Interviewer: The binder covers a patch of a BrnT family toxin where a hairpin turn, a helix with two phenylalanines and an acidic stretch come together. The toxin sequence, possibly a single domain, is: MKVETTLYGIRFEWDSEKAATNLRKHGVSFEIAREAFFDPFVRVVEASGENEARDALIGMTREGRLLFVVHIEHTDEIFRLISARPATVAERRLYEDG

The starting nanobody, numbered sequentially along its chain, is: QVQLQESGGGLVQAGGSLRLSCAASGTGFIIIVMGWYRQAPGKERELVASIIRNGLTLYADSVKGRFTISRDNAKNTVYLQMNSLKPEDTAVYYCAVYASYYDDPGVVYEYWGQGTQVTVSS

Predicted structure:
């Protein structure tokens, strides 16, 4: 089932079953993950894996959680969230380096 | 308070170009998102393009490849370069800004411009 939400005028969507799996697996809700998109120091990185349509970012939520968020940039004015998890030590270093 | 000044609308022939500008003025705030929306008579207001302070952008499918959103952080100004204009682009274009203030960073305020008419003749 598709969920659509809006934060600061930016639209986000995700599959509700994927969101539930992600929360169980990683402890991160997609509602919190969308906050990372607004981090002024966000680091956009190429997503690990095989899908060229996917992007990733390393960004801080409003409450200070640093996340790695995999998403698809839609030309339909919406970001689709695929997965979100806490950043690794290496990813935190990338974020802090720059 | 954030104050918005829009400019650049007008009448243009199909195939032509216009550049819209929206300048945000005031003190003590940071702009998180700036964007352009449009509303044609009898239609719902729709997003045209948005840009987040960190550079991420989104476009409506109907304008992708023809319109470009950009911003100048030093001037707190967002631009919409509109190329290859079509009669169906005719609408009132509104600037929207989402901003927070340094002394209350947990609250984000939404501001709208007055709108500027864009008319594309066939």
């Amino acid at each position: 089932m598709k969920v659509e939400t809006t934060l600061y005028g930016i639209r986000f969507e995700w599959d509700s079953e994927k969101a539930a799996t992600n929360l169980r697996k990683h402890g991160v809700s997609f509602e919190i993950a969308r906050e990372a998109f607004f981090d002024p120091f966000v680091r956009v990185v190429e997503a690990s894996g095989e899908n060229e349509a996917r992007d990733a970012l390393i960004g801080m939520t409003r409450e200070g959680r640093l996340l790695f968020v995999v998403h698809i940039e839609h030309t339909d004015e919406i970001f689709r969230l695929i997965s979100a998890r806490p950043a690794t030590v290496a990813e935190r270093r990338l974020y802090e380096d720059g | 308070q954030v104050q918005l000044q829009e400019s650049g609308g007008g009448l243009v022939q199909a195939g032509g170009s216009l550049r819209l500008s929206c300048a945000a003025s005031g003190t003590g705030f940071i702009i998180i998102v700036m964007g352009w929306y449009r509303q044609a008579p009898g239609k719902e207001r729709e997003l045209v393009a948005s840009i987040i302070r960190n550079g991420l952008t989104l476009y409506a499918d109907s304008v992708k490849g023809r319109f470009t959103i950009s911003r100048d952080n030093a001037k707190n100004t967002v631009y919409l370069q509109m190329n290859s204009l079509k009669p169906e682009d005719t609408a009132v274009y509104y600037c929207a800004v989402y901003a927070s203030y340094y002394d209350d960073p947990g609250v984000v305020y939404e501001y709208w411009g007055q709108g500027t008419q864009v008319t594309v003749s066939s």

How do they meet?

Designer: Every structure and binding effect here is computed, not measured. The binder's CDR1 and CDR3 meet the target's turn at Tyr8. CDR2 covers target Ile10, Phe37, Phe38 and the strand from Glu77 to Phe79. We compare each mutant with the reference, meaning the best design so far.

Interviewer: Is L58M, in CDR2, expected to enhance or reduce affinity?

Designer: Expected to reduce it greatly. Methionine touches the same target residues as leucine, Ile10, Glu77, Ile78 and Phe79, so the contacts don't explain the loss.

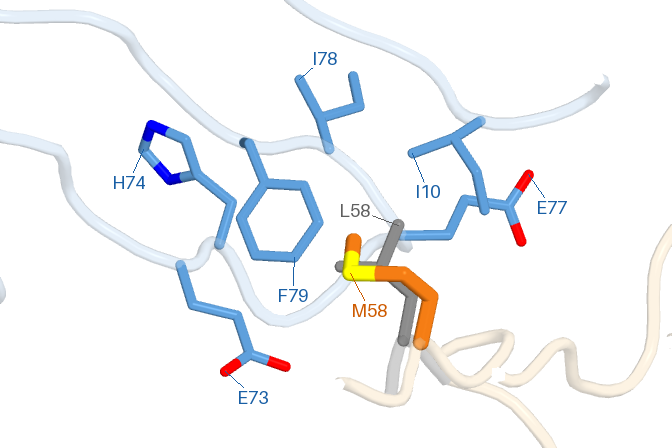
L58M near target Ile10, Glu77 and Phe79, with the old side chain gray, the new one orange and target residues blue. Throughout, dashed lines are the polar contacts of just the one model drawn; the text follows the consensus of the predictions, so the two can differ.

Interviewer: Is binding enhanced by L58F?

Designer: No, predicted binding is sharply diminished, and the mutant has no reliable pose. A rigid ring may fit poorly where leucine lies between target Ile10 and Phe79.

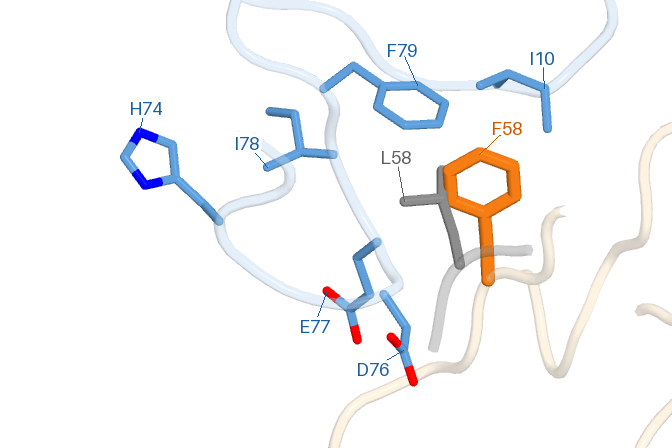
L58F with target Ile10, Glu77 and Phe79.

Interviewer: Which way does N54G, also in CDR2, shift affinity?

Designer: Upward, by prediction. Asn54 hydrogen-bonds to the target backbone at Phe37 and Asp39 and rests against Pro40 and Val42. Glycine only grazes that loop, but binder Arg53 gains a hydrogen bond to the target's Phe38 backbone. Glycine's flexibility may let CDR2 settle better. This becomes the reference.

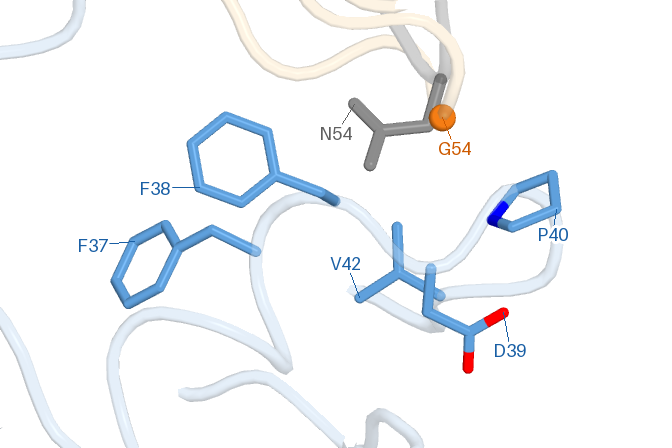
N54G beside target Phe37, Asp39, Pro40 and Val42.

Interviewer: What does I52L, in the same loop, do to affinity?

Designer: It leaves predicted affinity about the same. Leucine keeps target Ile10 and Phe38 and adds Phe37, but binder Arg53 loses its hydrogen bond. The effects may cancel, and the reference stands.

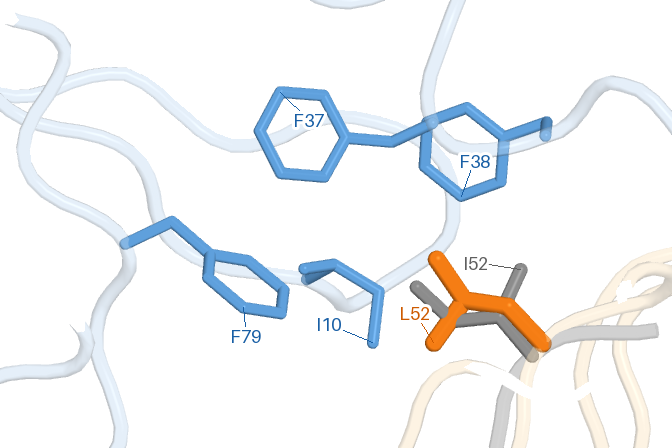
I52L among target Ile10, Phe37 and Phe38.

Interviewer: Would Y98R, in CDR3, outcompete the reference?

Designer: No, it is predicted to lose badly. Binder Tyr98 lies against target Tyr8 and Gly9, whereas arginine gives no dependable pose. That turn probably favors an aromatic face over a flexible, charged chain.

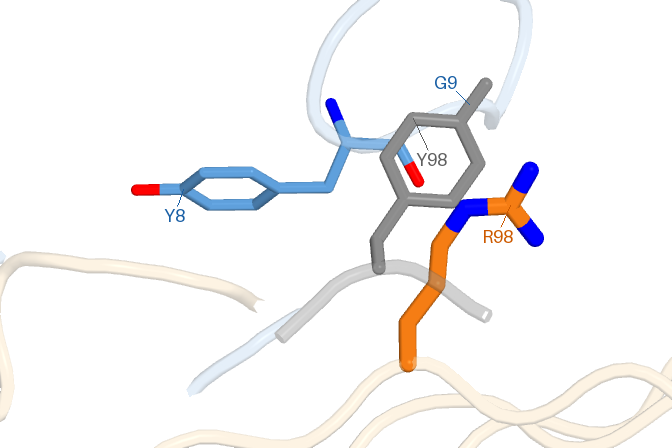
Y98R at target Tyr8 and Gly9.

Interviewer: Is binding gained or reduced with V108E, further along CDR3?

Designer: Gained, in the model. Valine touches only target Tyr8. Glutamate also reaches Leu7 and hydrogen-bonds to the Tyr8 backbone, plausibly anchoring the loop. The reference now carries N54G and V108E.

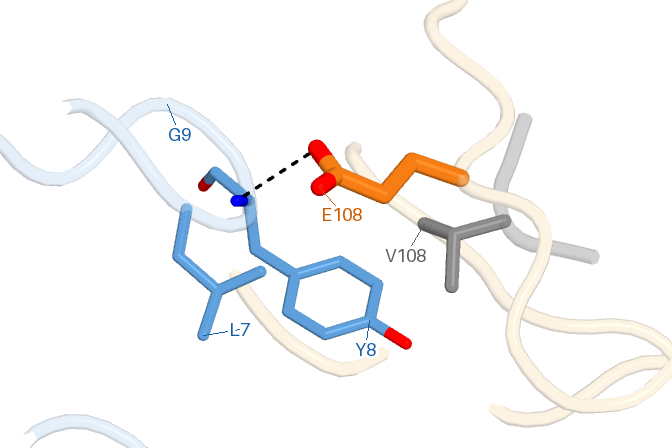
V108E beside target Leu7 and Tyr8.

Interviewer: On this background, is L58F expected to enhance or reduce affinity?

Designer: Expected to reduce it greatly. Phenylalanine keeps leucine's current target neighbors, Ile10, Glu73, Glu77 and Phe79, but binder Lys64 loses a salt bridge to Glu73. The ring may disturb the surrounding fit.

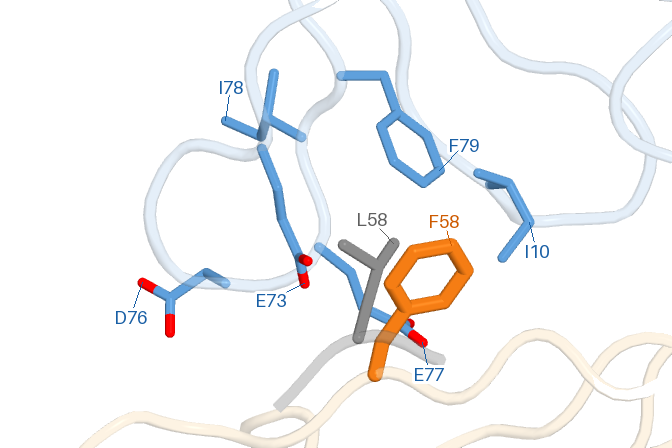
L58F with target Ile10, Glu73, Glu77 and Phe79.

Interviewer: Is binding enhanced by I32R, in CDR1?

Designer: No, computed binding is much diminished. Isoleucine spans target Tyr8 and Phe38, while arginine keeps only Tyr8. Binder Val33 and Ile52 pick up contacts, but the Arg53 hydrogen bond and Lys64 salt bridge disappear. A charge seems ill suited to this aromatic gap.

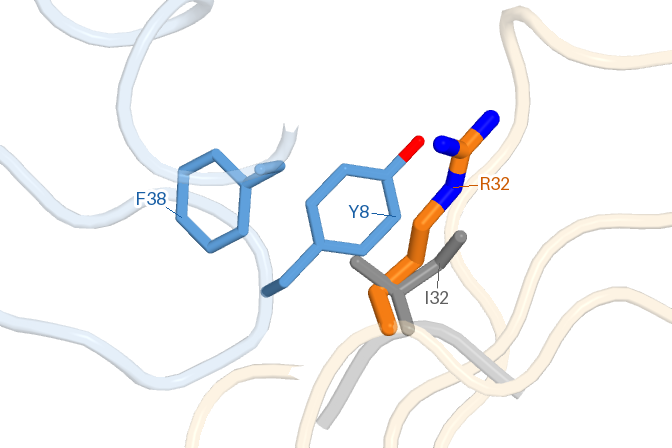
I32R with target Tyr8 and Phe38.

Interviewer: Predict the direction for I32P, S50Q and L58Y together.

Designer: Downward; affinity likely drops steeply, and no convincing pose emerges. Binder Ile32 and Leu58 both provide packing in the reference, while Ser50 in CDR2 just brushes target Ile10. Proline could distort CDR1 and the larger residues could crowd the interface, but no single substitution can be blamed.

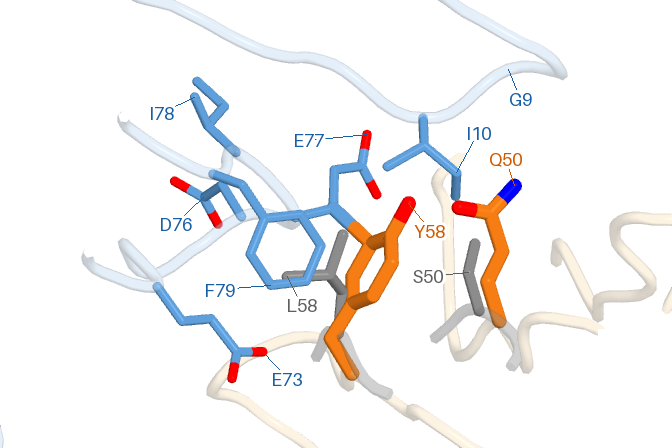
L58Y and S50Q near target Ile10, Glu77 and Phe79.

Interviewer: What does L58N do?

Designer: It reduces predicted affinity severely, leaving the pose uncertain. Asparagine is about leucine's size but polar, so it is probably a poor cover for target Ile10 and Phe79.

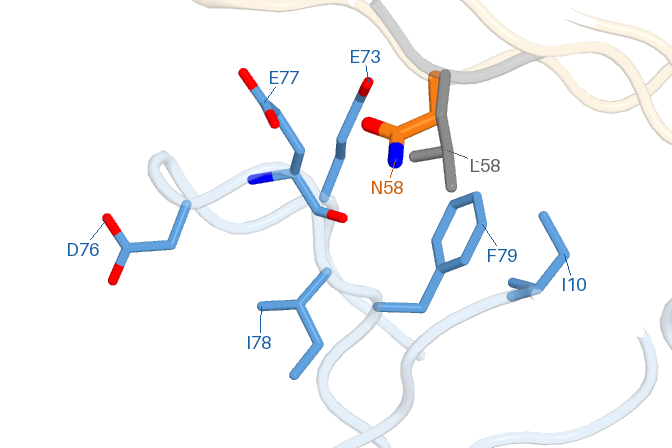
L58N near target Ile10, Glu73 and Phe79.

Interviewer: Would a mutant with I52W, G54P and P105E outcompete the reference?

Designer: No, it is predicted to fall far behind, without a trustworthy pose. Tryptophan may be too large for isoleucine's place against target Ile10 and Phe38, and proline restricts the CDR2 backbone. Binder Pro105 in CDR3 scarcely reaches target Arg62 to begin with. The three effects can't be separated.

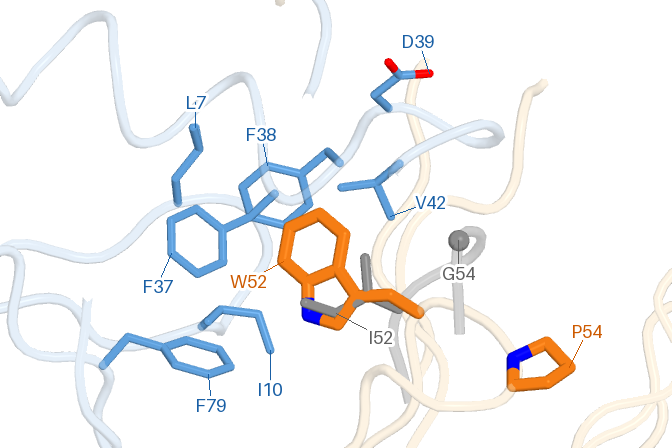
I52W and G54P, laid onto the reference pose, near target Ile10, Phe37, Phe38 and Asp39.

Interviewer: Is binding gained or reduced with E108I?

Designer: Reduced, heavily, in the prediction. Like the original valine, isoleucine touches only target Tyr8, giving up Leu7 and the backbone hydrogen bond. That suggests glutamate's reach and polar tip both matter.

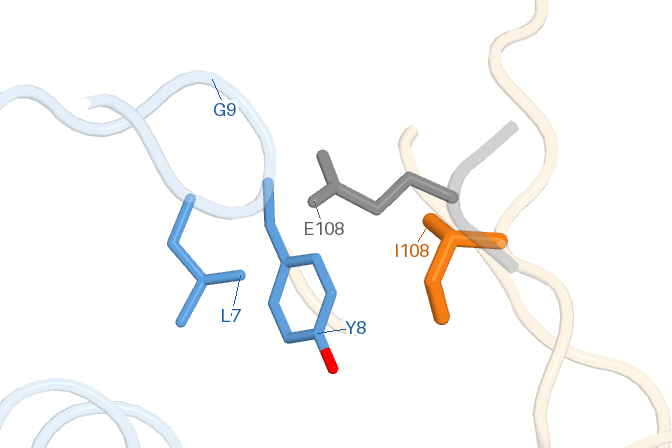
E108I beside target Leu7 and Tyr8.

Interviewer: Are I32F, Y98W and S100F together expected to enhance or reduce affinity?

Designer: Expected to reduce it greatly, with no settled pose. All three positions adjoin target Tyr8, though binder Ser100 only skims it. Enlarging them at once may overcrowd the turn, which doesn't tell us how each behaves alone.

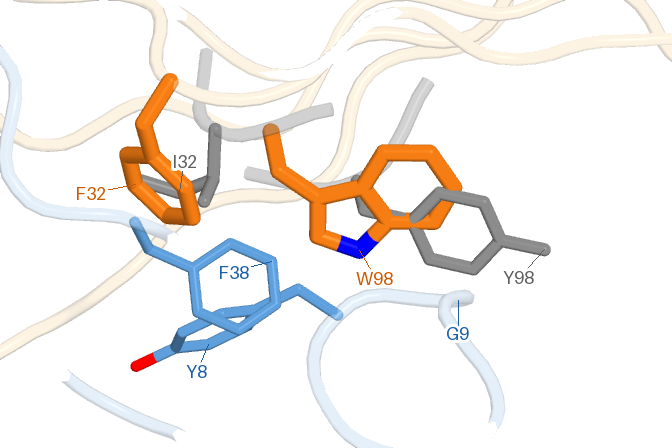
Y98W and I32F around target Tyr8, Gly9 and Phe38.

Interviewer: Is binding enhanced by combining I52L, L58M and Y98W?

Designer: Yes, predicted binding is enhanced. Binder Leu52 adds target Phe37, Met58 trades Ile10 for Ile78, and Trp98 keeps Tyr8 and Gly9. Binder Val33 also reaches Tyr8, while the Arg53 hydrogen bond and Lys64 salt bridge are lost. Better hydrophobic packing may outweigh those losses. On earlier backgrounds I52L was neutral and L58M very unfavorable, so the credit belongs to the combination. All three join the reference.

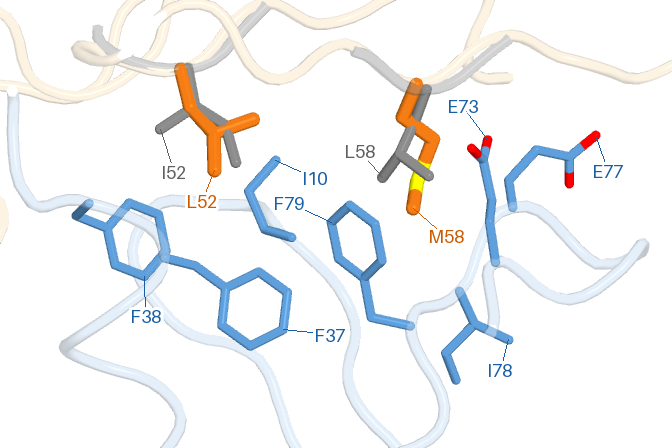
L58M and I52L with target Ile10, Phe37, Phe38, Ile78 and Phe79.

Interviewer: Which way does I32L shift affinity?

Designer: Downward; affinity likely drops. Leucine still touches target Tyr8 and Phe38, so the contacts offer no explanation. Isoleucine's branching may simply fit better.

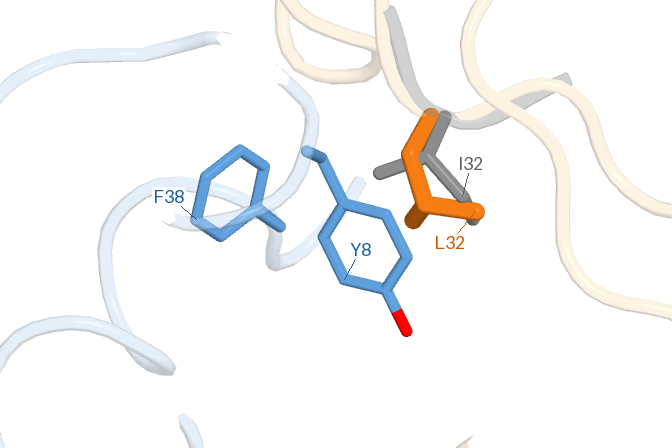
I32L with target Tyr8 and Phe38.

Interviewer: What does M58N do?

Designer: It sharply reduces predicted affinity. Methionine lies along target Glu73, Glu77, Ile78 and Phe79, whereas asparagine again yields no reliable pose. This site appears to need a nonpolar chain.

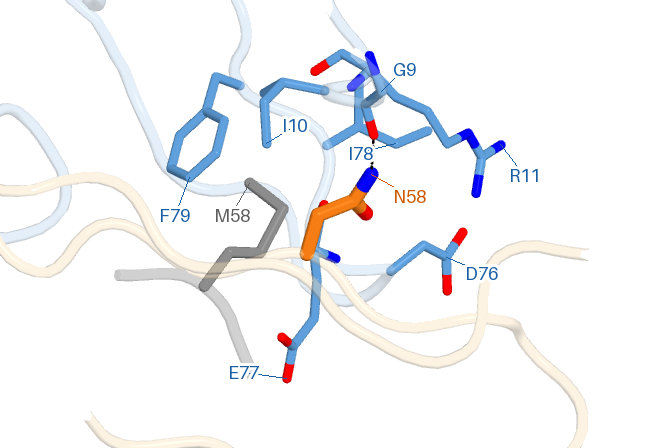
M58N near target Glu77, Ile78 and Phe79.

Interviewer: Would R53Y, in CDR2, outcompete the reference?

Designer: No, it is predicted to lose by a wide margin. Both side chains rest on target Pro40, so the contacts leave this unexplained. Arginine's charge might suit the nearby target Asp39, but that is conjecture.

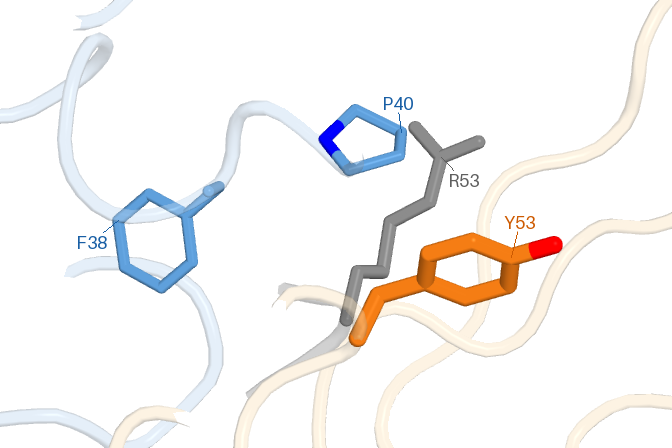
R53Y beside target Phe38 and Pro40.

Interviewer: Is binding gained or reduced with Y102E, in CDR3?

Designer: Neither; predicted binding is essentially unchanged. Neither residue makes lasting contact with the target, which probably explains it. The reference keeps Tyr102.

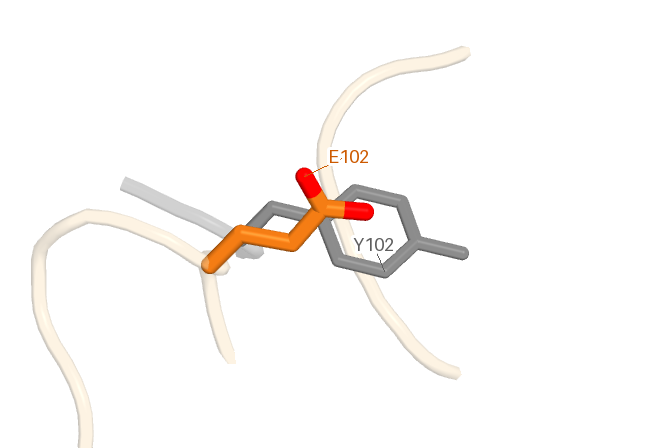
Y102E, with no target residue close enough to be drawn.

Interviewer: Is G54S expected to enhance or reduce affinity?

Designer: Expected to reduce it. Serine presses on target Pro40, which glycine only grazes, and binder Met58 regains Ile10, but binder Leu56 loses Phe37. Even a small side chain here may shift CDR2.

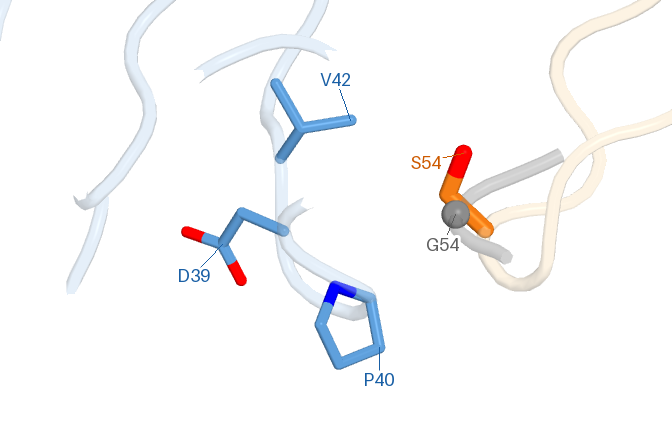
G54S beside target Asp39, Pro40 and Val42.

Interviewer: Which design comes out best overall?

Designer: The one carrying I52L, N54G, L58M, Y98W and V108E. It has a confidently modelled interface and is predicted to bind far better than the start. Its sequence is: QVQLQESGGGLVQAGGSLRLSCAASGTGFIIIVMGWYRQAPGKERELVASILRGGLTMYADSVKGRFTISRDNAKNTVYLQMNSLKPEDTAVYYCAVWASYYDDPGVEYEYWGQGTQVTVSS

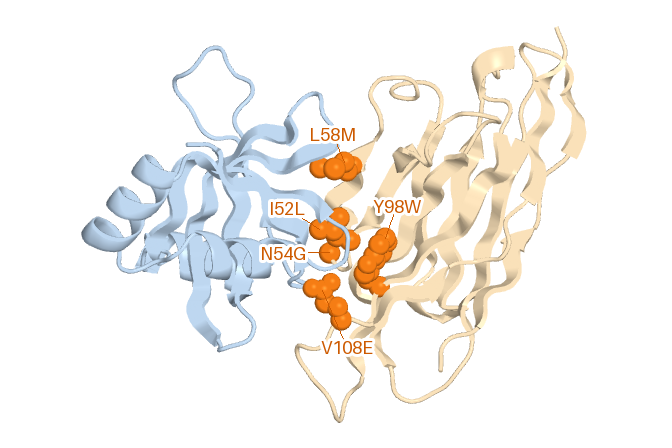
The final complex, with the target pale blue, the binder pale orange and side chains that differ from the start as orange spheres.

Interviewer: So what does this target want from a binder?

Designer: The predictions favor close nonpolar packing with a polar anchor at the edge. Around target Tyr8, that means binder Ile32 bridging to Phe38, Val33 beside it, an aromatic residue at 98, and Glu108 bonding to the target backbone.

Over target Ile10, Phe37 and Phe38, they favor isoleucine or leucine at binder position 52, with Leu56 alongside, arginine at 53 and glycine at 54. Position 58, against target Phe79, suits an aliphatic chain: leucine, or methionine when accompanied by Leu52 and Trp98.

They disfavor phenylalanine or asparagine at 58, arginine at 32 or 98, tyrosine at 53, a short hydrophobic residue at 108, and several bulky additions around target Tyr8 at once. Substitutions are best judged in context, since one that is unfavorable alone can belong to a favorable combination.